Interviewer: The target is an alpha/beta hydrolase, or possibly one domain of it: MTSFPTTRRRQLSRATRNPPRRFHLVRHVDISGVSGTGIVAEGVEWSDSTVTLRWTGDYPTTTVWQDGIPALLAVHGHQGATAIHWLDP

The starting design is a 73-residue minibinder: MSEDYLLIKVTKIDPKTGKTATSFVLLDKNGKVRGYGVEQPEIPITYEEFKEELRKGLEKVPNLPVEEILKQL

Predicted complex (target, then binder):
């Protein structure tokens, strides 16, 4: 079955409580030998603390984290080899 | 990861290059998806391929409601 989403043109009220925060996921150790240290992904912590993370590279993909940064780091932190660098306060 | 999560990972390997893509899903004790996606892909993987890769791993866990989990994705 194919779904076609209906575009809603309603002006949405923007939430002002906890603005989303942007971040980079930074690799401190290059385990794969593909590149040195650096930014491997970018993401947003949303106002409800959930996270979306987008891997940078030739085949970018997005991952979803309902329990936010702690769950993300439990899977991708690699004992501190990969860490969060916040772009927003 | 705490004892409250089940992490399922499935790695697809291109035999010609050795490059990989790892599909994952995090489940809580109630079978709700708390995280999902493809980790650090070195090869392209479509959304349908991602779900098929996950199915392989989910089917290895006895008594797991595979179709109900995949519906959450």

Where do they meet?

Designer: Every structure and outcome here is a computer prediction, with nothing measured in a lab. The binder's third strand pairs with a target strand, its R34 and Y36 making backbone hydrogen bonds to target Q66 and V64. Binder F24 and L26 cover target W65, while binder Y5 and R34 engage target D67. The binder loop from V38 to P44 lies across target W55, Y59, T61 and H76.

Interviewer: Call the best design so far the parent. Is binding preserved, improved or reduced following Y5→L?

Designer: Reduced, the prediction says. Binder Y5 rests against target D67 and hydrogen-bonds to it. Leucine has no hydroxyl to offer, which may be why the variant has no reliable pose.

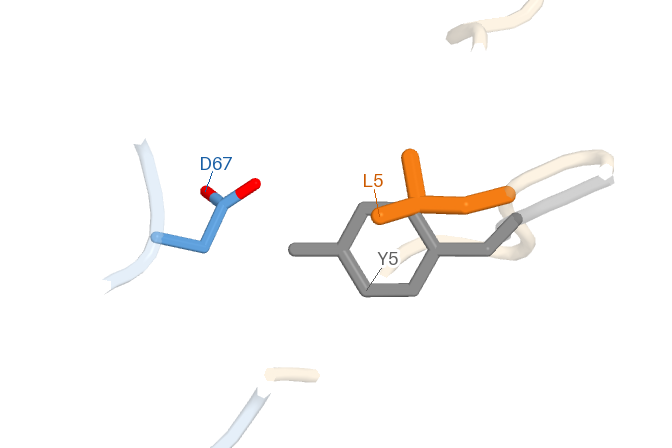
Y5→L beside target D67, with the old side chain gray, the new one orange and target residues blue. The close-ups each come from a single predicted structure, whose polar contacts are dashed; a bond that most other predictions lack is treated as absent in the text.

Interviewer: Would E42→I/P44→M be a stronger or weaker candidate?

Designer: Far weaker, by prediction. Binder E42 only grazes target V34 and Y59, but P44 sits against that tyrosine. Flexible methionine may loosen this ring-on-ring fit, though either substitution could be responsible.

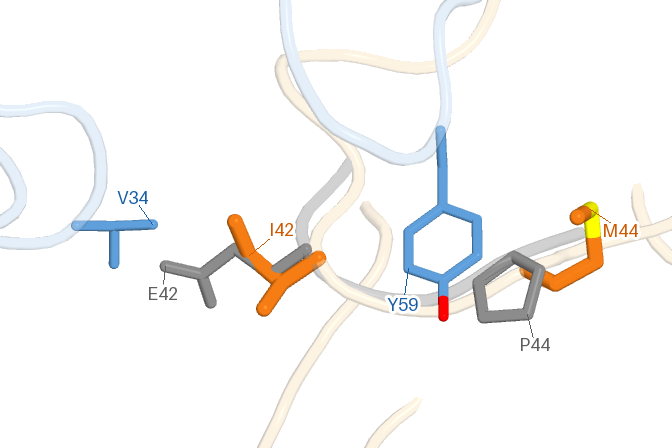
E42→I/P44→M with target V34 and Y59.

Interviewer: With R34→L/V38→T, would the complex be more or less stable?

Designer: Much less stable, as modelled. Leucine cannot keep binder R34's salt bridge to target D67, and threonine adds polarity where binder V38 meets target T61. Both could contribute.

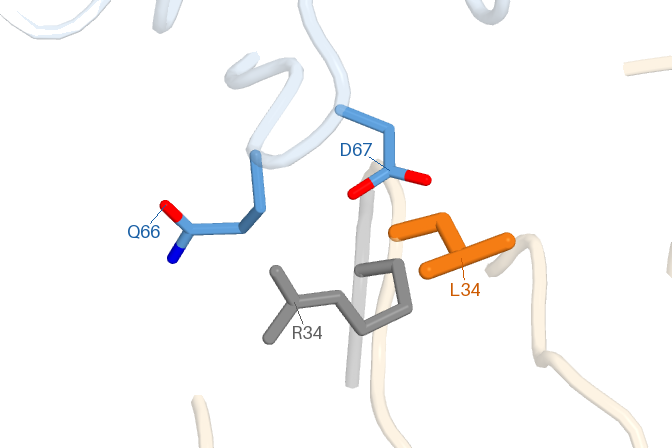
R34→L with target Q66 and D67.

Interviewer: What does D4→E do to binding strength?

Designer: Predicted strength increases, and this becomes the parent. Neither acid holds a steady target contact. Elsewhere, binder E39 gains packing against target T63, and binder E42 against target V34, so the effect appears indirect.

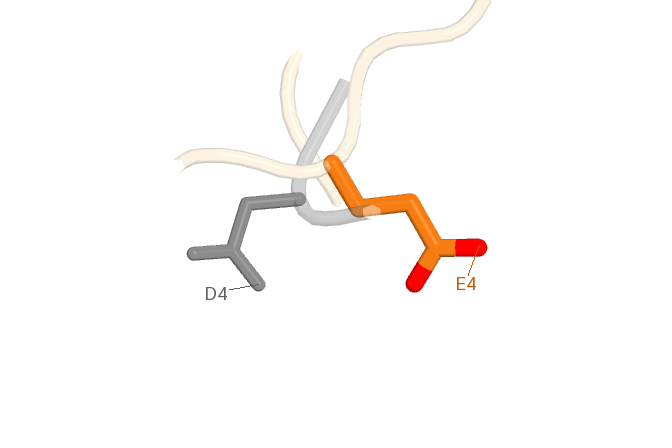
D4→E, with no target residue near enough to draw.

Interviewer: How does binding fare following G37→K/E42→K?

Designer: It is predicted to fall sharply. Binder G37 lies in the paired strand, brushing target T62 and T63, where a long lysine may not fit. The other substitution reverses a charge beside target V34, so the cause is uncertain.

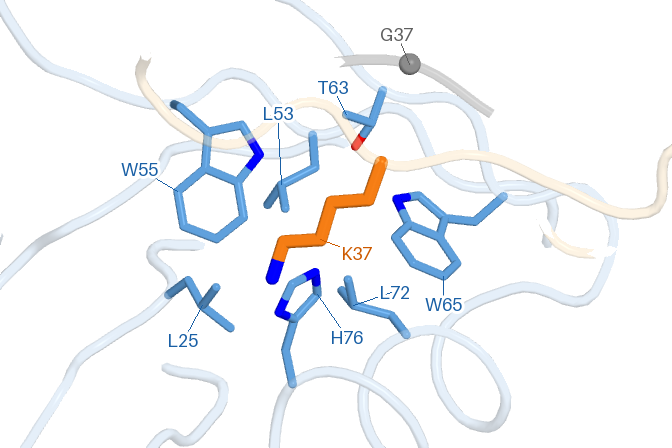
G37→K overlaid on the parent's pose, near target W55, T63, W65 and H76.

Interviewer: Is E39→Q/Q40→N a stronger or weaker candidate?

Designer: Far weaker, it seems from the model. Both binder residues lean on target W55, and E39 also hydrogen-bonds to target H76. Removing a charge while shortening its neighbour may upset that arrangement.

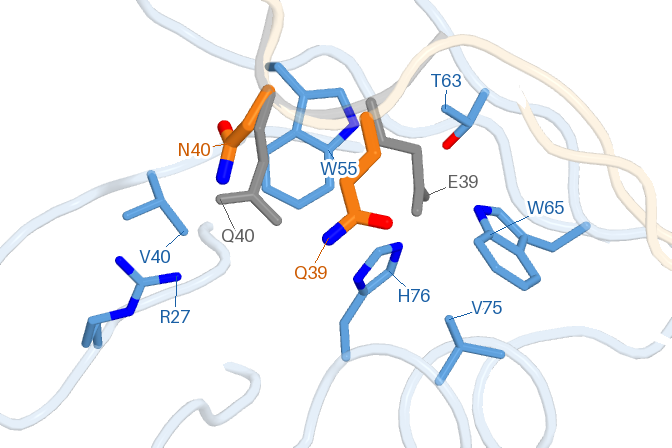
E39→Q/Q40→N with target R27, W55, T63 and H76.

Interviewer: If M1→S/I43→W went in, would the complex be more or less stable?

Designer: More stable, by prediction, and both carry forward. The contacts don't explain it. Binder position 1 has no lasting contact, position 43 only skims target Y59 either way, and binder E39 and P41 actually lose some packing.

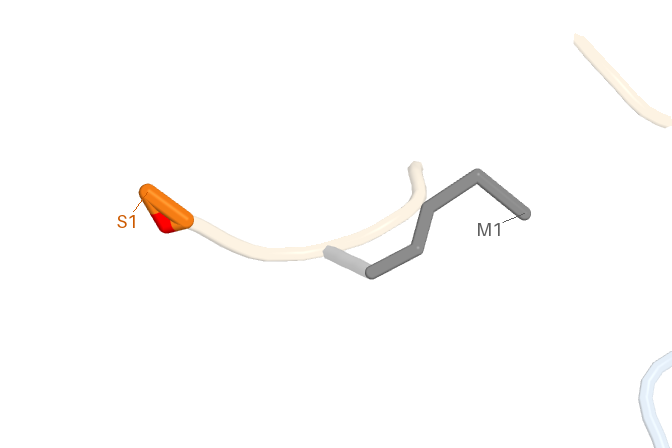
M1→S in overlay, with no target residue near enough to draw.

Interviewer: What is the impact of L7→N/E39→P?

Designer: Computed binding strength increases, giving a new parent. Binder position 7 still just brushes target V75, while P39 gives up glutamate's contacts with target W55 and H76. The pose shifts, bringing binder Y5 onto target A71 and binder D14 onto target Y59, though binder V38 lets go of target T61. Proline may stiffen the loop, but its effect isn't isolated.

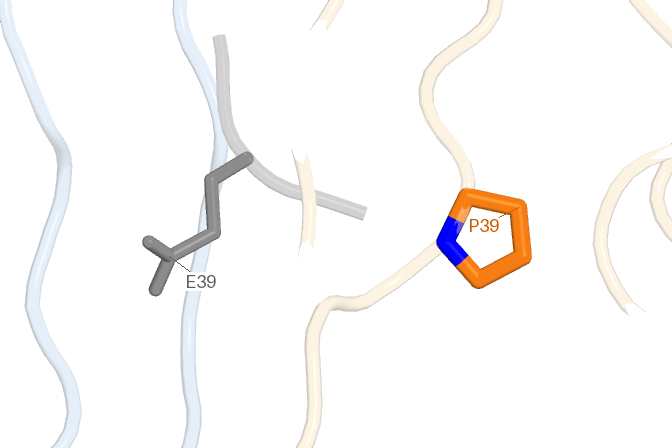
E39→P in overlay, with no target residue near enough to draw.

Interviewer: Is binding preserved, improved or reduced with A21→L/Q40→F?

Designer: Greatly reduced, in the prediction. In this parent, binder A21 nestles against target Y59, and binder Q40 hydrogen-bonds to target R54 and T62. Leucine may crowd the tyrosine, and a phenylalanine side chain cannot make those bonds.

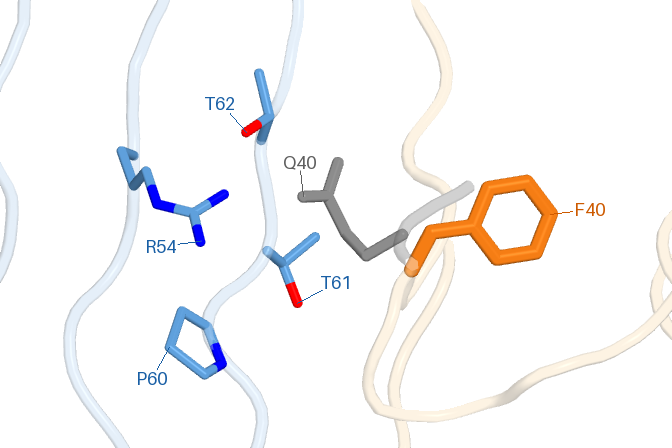
Q40→F overlaid on the parent's pose, with target R54, P60, T61 and T62.

Interviewer: Would W43→I, restoring isoleucine, make a stronger or weaker candidate?

Designer: Stronger, as modelled, and it becomes the parent. Neither side chain makes much contact, but the pose moves again. Binder P39 settles onto target W55 and T63, and binder V38 regains its backbone bond to target T61, while binder D14 and T17 lose bonds to target Y59. With proline at 39, the smaller residue may let the loop seat better.

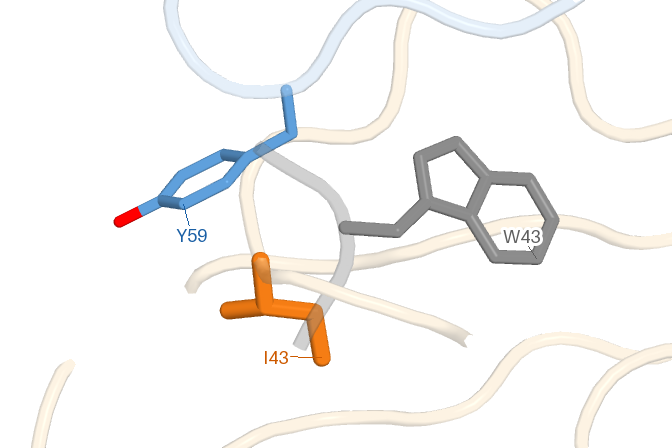
W43→I in overlay, with target Y59.

Interviewer: Would P44→W make the complex more or less stable?

Designer: Much less stable, the model suggests, with no dependable pose. This changes only the binder proline lying against target Y59. Its compact ring or its backbone constraint probably matters more than the extra surface tryptophan offers.

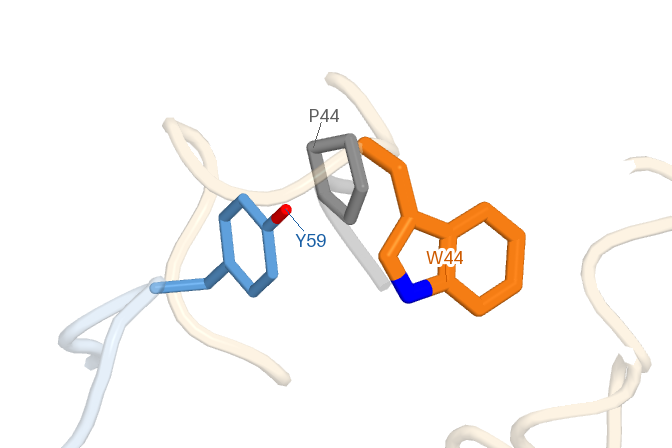
P44→W overlaid on the parent's pose, with target Y59.

Interviewer: How does Y36→N/P44→V affect binding strength?

Designer: Expected strength drops steeply. Asparagine could keep binder Y36's backbone bond to target V64, but offers less surface to cover that valine. The proline against target Y59 also goes, so the blame can't be divided.

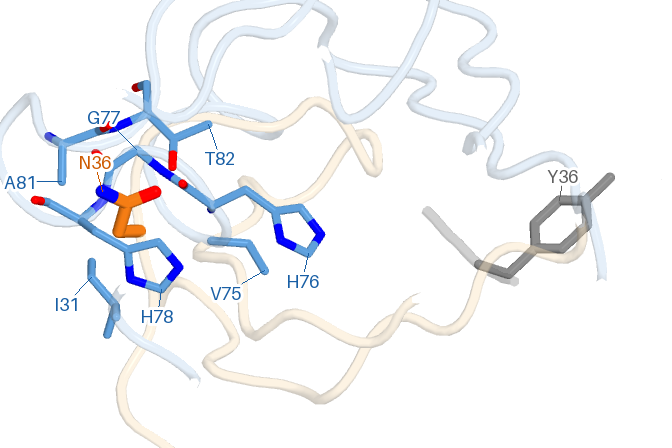
Y36→N overlaid on the parent's pose, near target I31, V75, H76 and H78.

Interviewer: What happens to binding following R34→H/E42→N?

Designer: It is heavily reduced, by prediction. Histidine is shorter than arginine and mostly neutral, so it is unlikely to keep the salt bridge to target D67. Binder E42's contact with target V34 may suffer too.

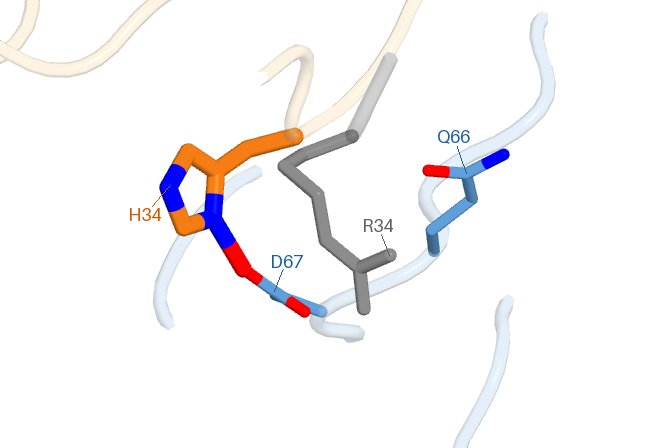
R34→H with target Q66 and D67.

Interviewer: Is E42→N/I43→A stronger or weaker?

Designer: Weaker, the prediction indicates. Binder N42 leaves target V34, and A43 settles against target Y59. The shifted pose adds a salt bridge from binder K19 to target D58, but pulls binder P39 off target W55 and T63, apparently a poor trade.

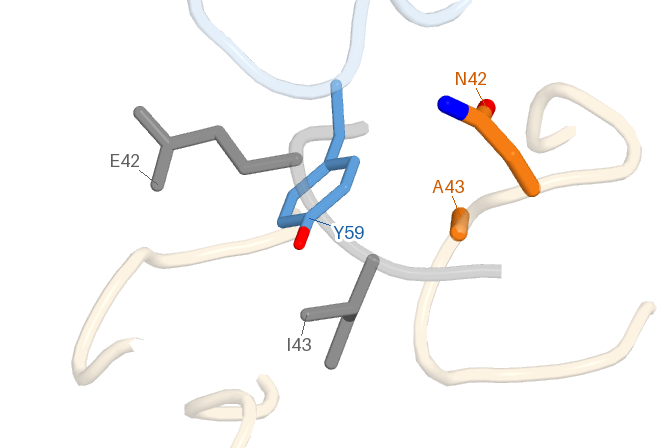
E42→N/I43→A in overlay, with target Y59.

Interviewer: With G35→Y/P39→F, is the complex more or less stable?

Designer: Far less stable, as computed. Binder G35 lies close to target V64 and W65, and binder P39 fits against target W55, T63 and H76. A large aromatic ring could overfill either place.

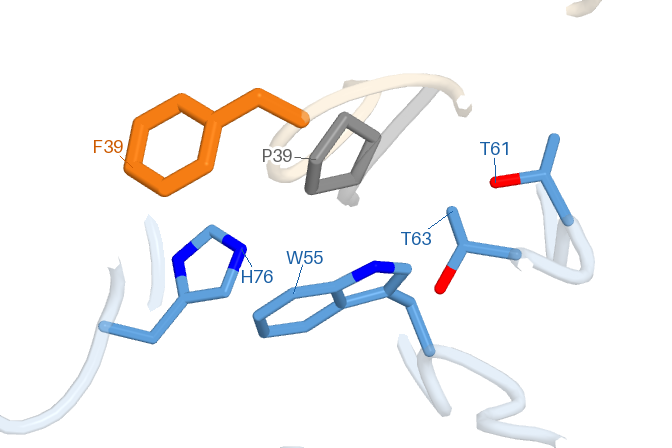
P39→F with target W55, T61, T63 and H76.

Interviewer: What is the effect of Y36→L/P39→E?

Designer: Predicted binding strength decreases greatly. The binder loses its aromatic ring against target V64 and its proline against target W55. Earlier parents accommodate glutamate at 39, so leucine may contribute, but the pair doesn't settle it.

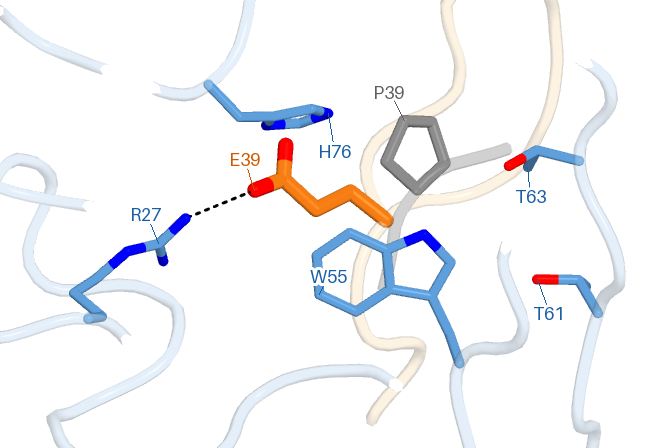
P39→E with target R27, W55, T63 and H76.

Interviewer: Does E42→Y preserve, improve or reduce binding?

Designer: It reduces predicted binding severely. The new tyrosine leaves target V34 for target Y59 and P60, hydrogen-bonding to the latter's backbone. As the pose shifts, binder P39 comes off target W55 and T63, and binder V38 swaps its bond to target T61 for one to T62. The new contacts seem not to repay those losses.

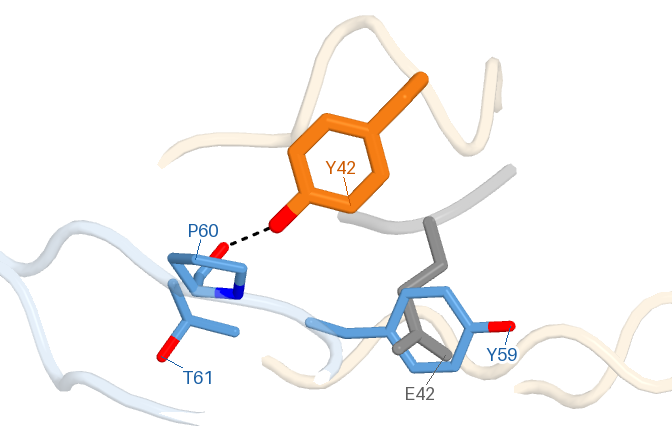
E42→Y in overlay, with target Y59, P60 and T61.

Interviewer: Would V38→K/P39→K be a stronger or weaker candidate?

Designer: Far weaker in the model, with no convincing pose. Binder V38 bonds through its backbone to target T61, and P39 covers target W55. Long, charged, flexible side chains probably suit this snug stretch poorly.

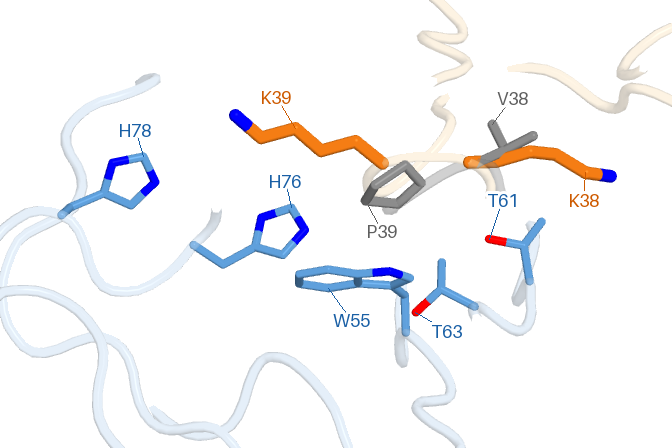
V38→K/P39→K with target W55, T61, T63, H76 and H78.

Interviewer: Which design comes out best overall?

Designer: The one carrying M1→S/D4→E/L7→N/E39→P. It has a confidently modelled interface and is predicted to do far better than the start: SSEEYLNIKVTKIDPKTGKTATSFVLLDKNGKVRGYGVPQPEIPITYEEFKEELRKGLEKVPNLPVEEILKQL

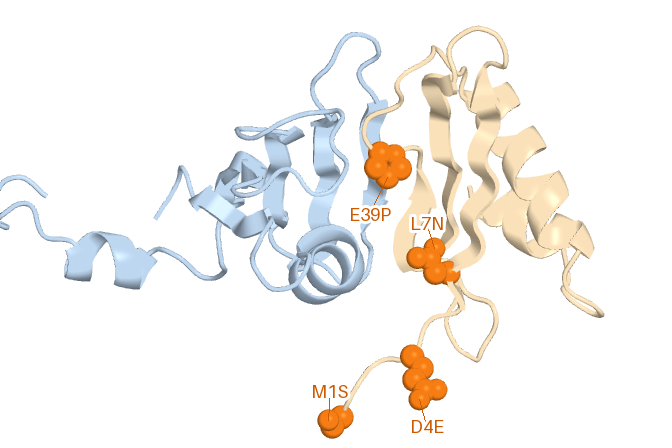
The final complex, with the target pale blue, the binder pale orange and side chains that differ from the start as orange spheres.

Interviewer: What does this target want from a binder?

Designer: The predictions favor a binder strand paired with target V64 and Q66, with tyrosine at binder position 36. They favor binder Y5 and R34 as hydrogen-bonding and positively charged partners for target D67. Hydrophobic F24 and L26 cover target W65, though no variant tests them. In the binder loop, they favor V38's backbone bonded to target T61, compact P39 and polar Q40 against target W55, E42 beside target V34, and P41 and P44 on target Y59.

They disfavor replacing binder P44, and gaining contacts near target Y59 at the cost of P39's seat on target W55. Bulk at binder G35 or G37, and aromatic or lysine side chains at 39, also look best avoided, although that evidence comes only from paired substitutions.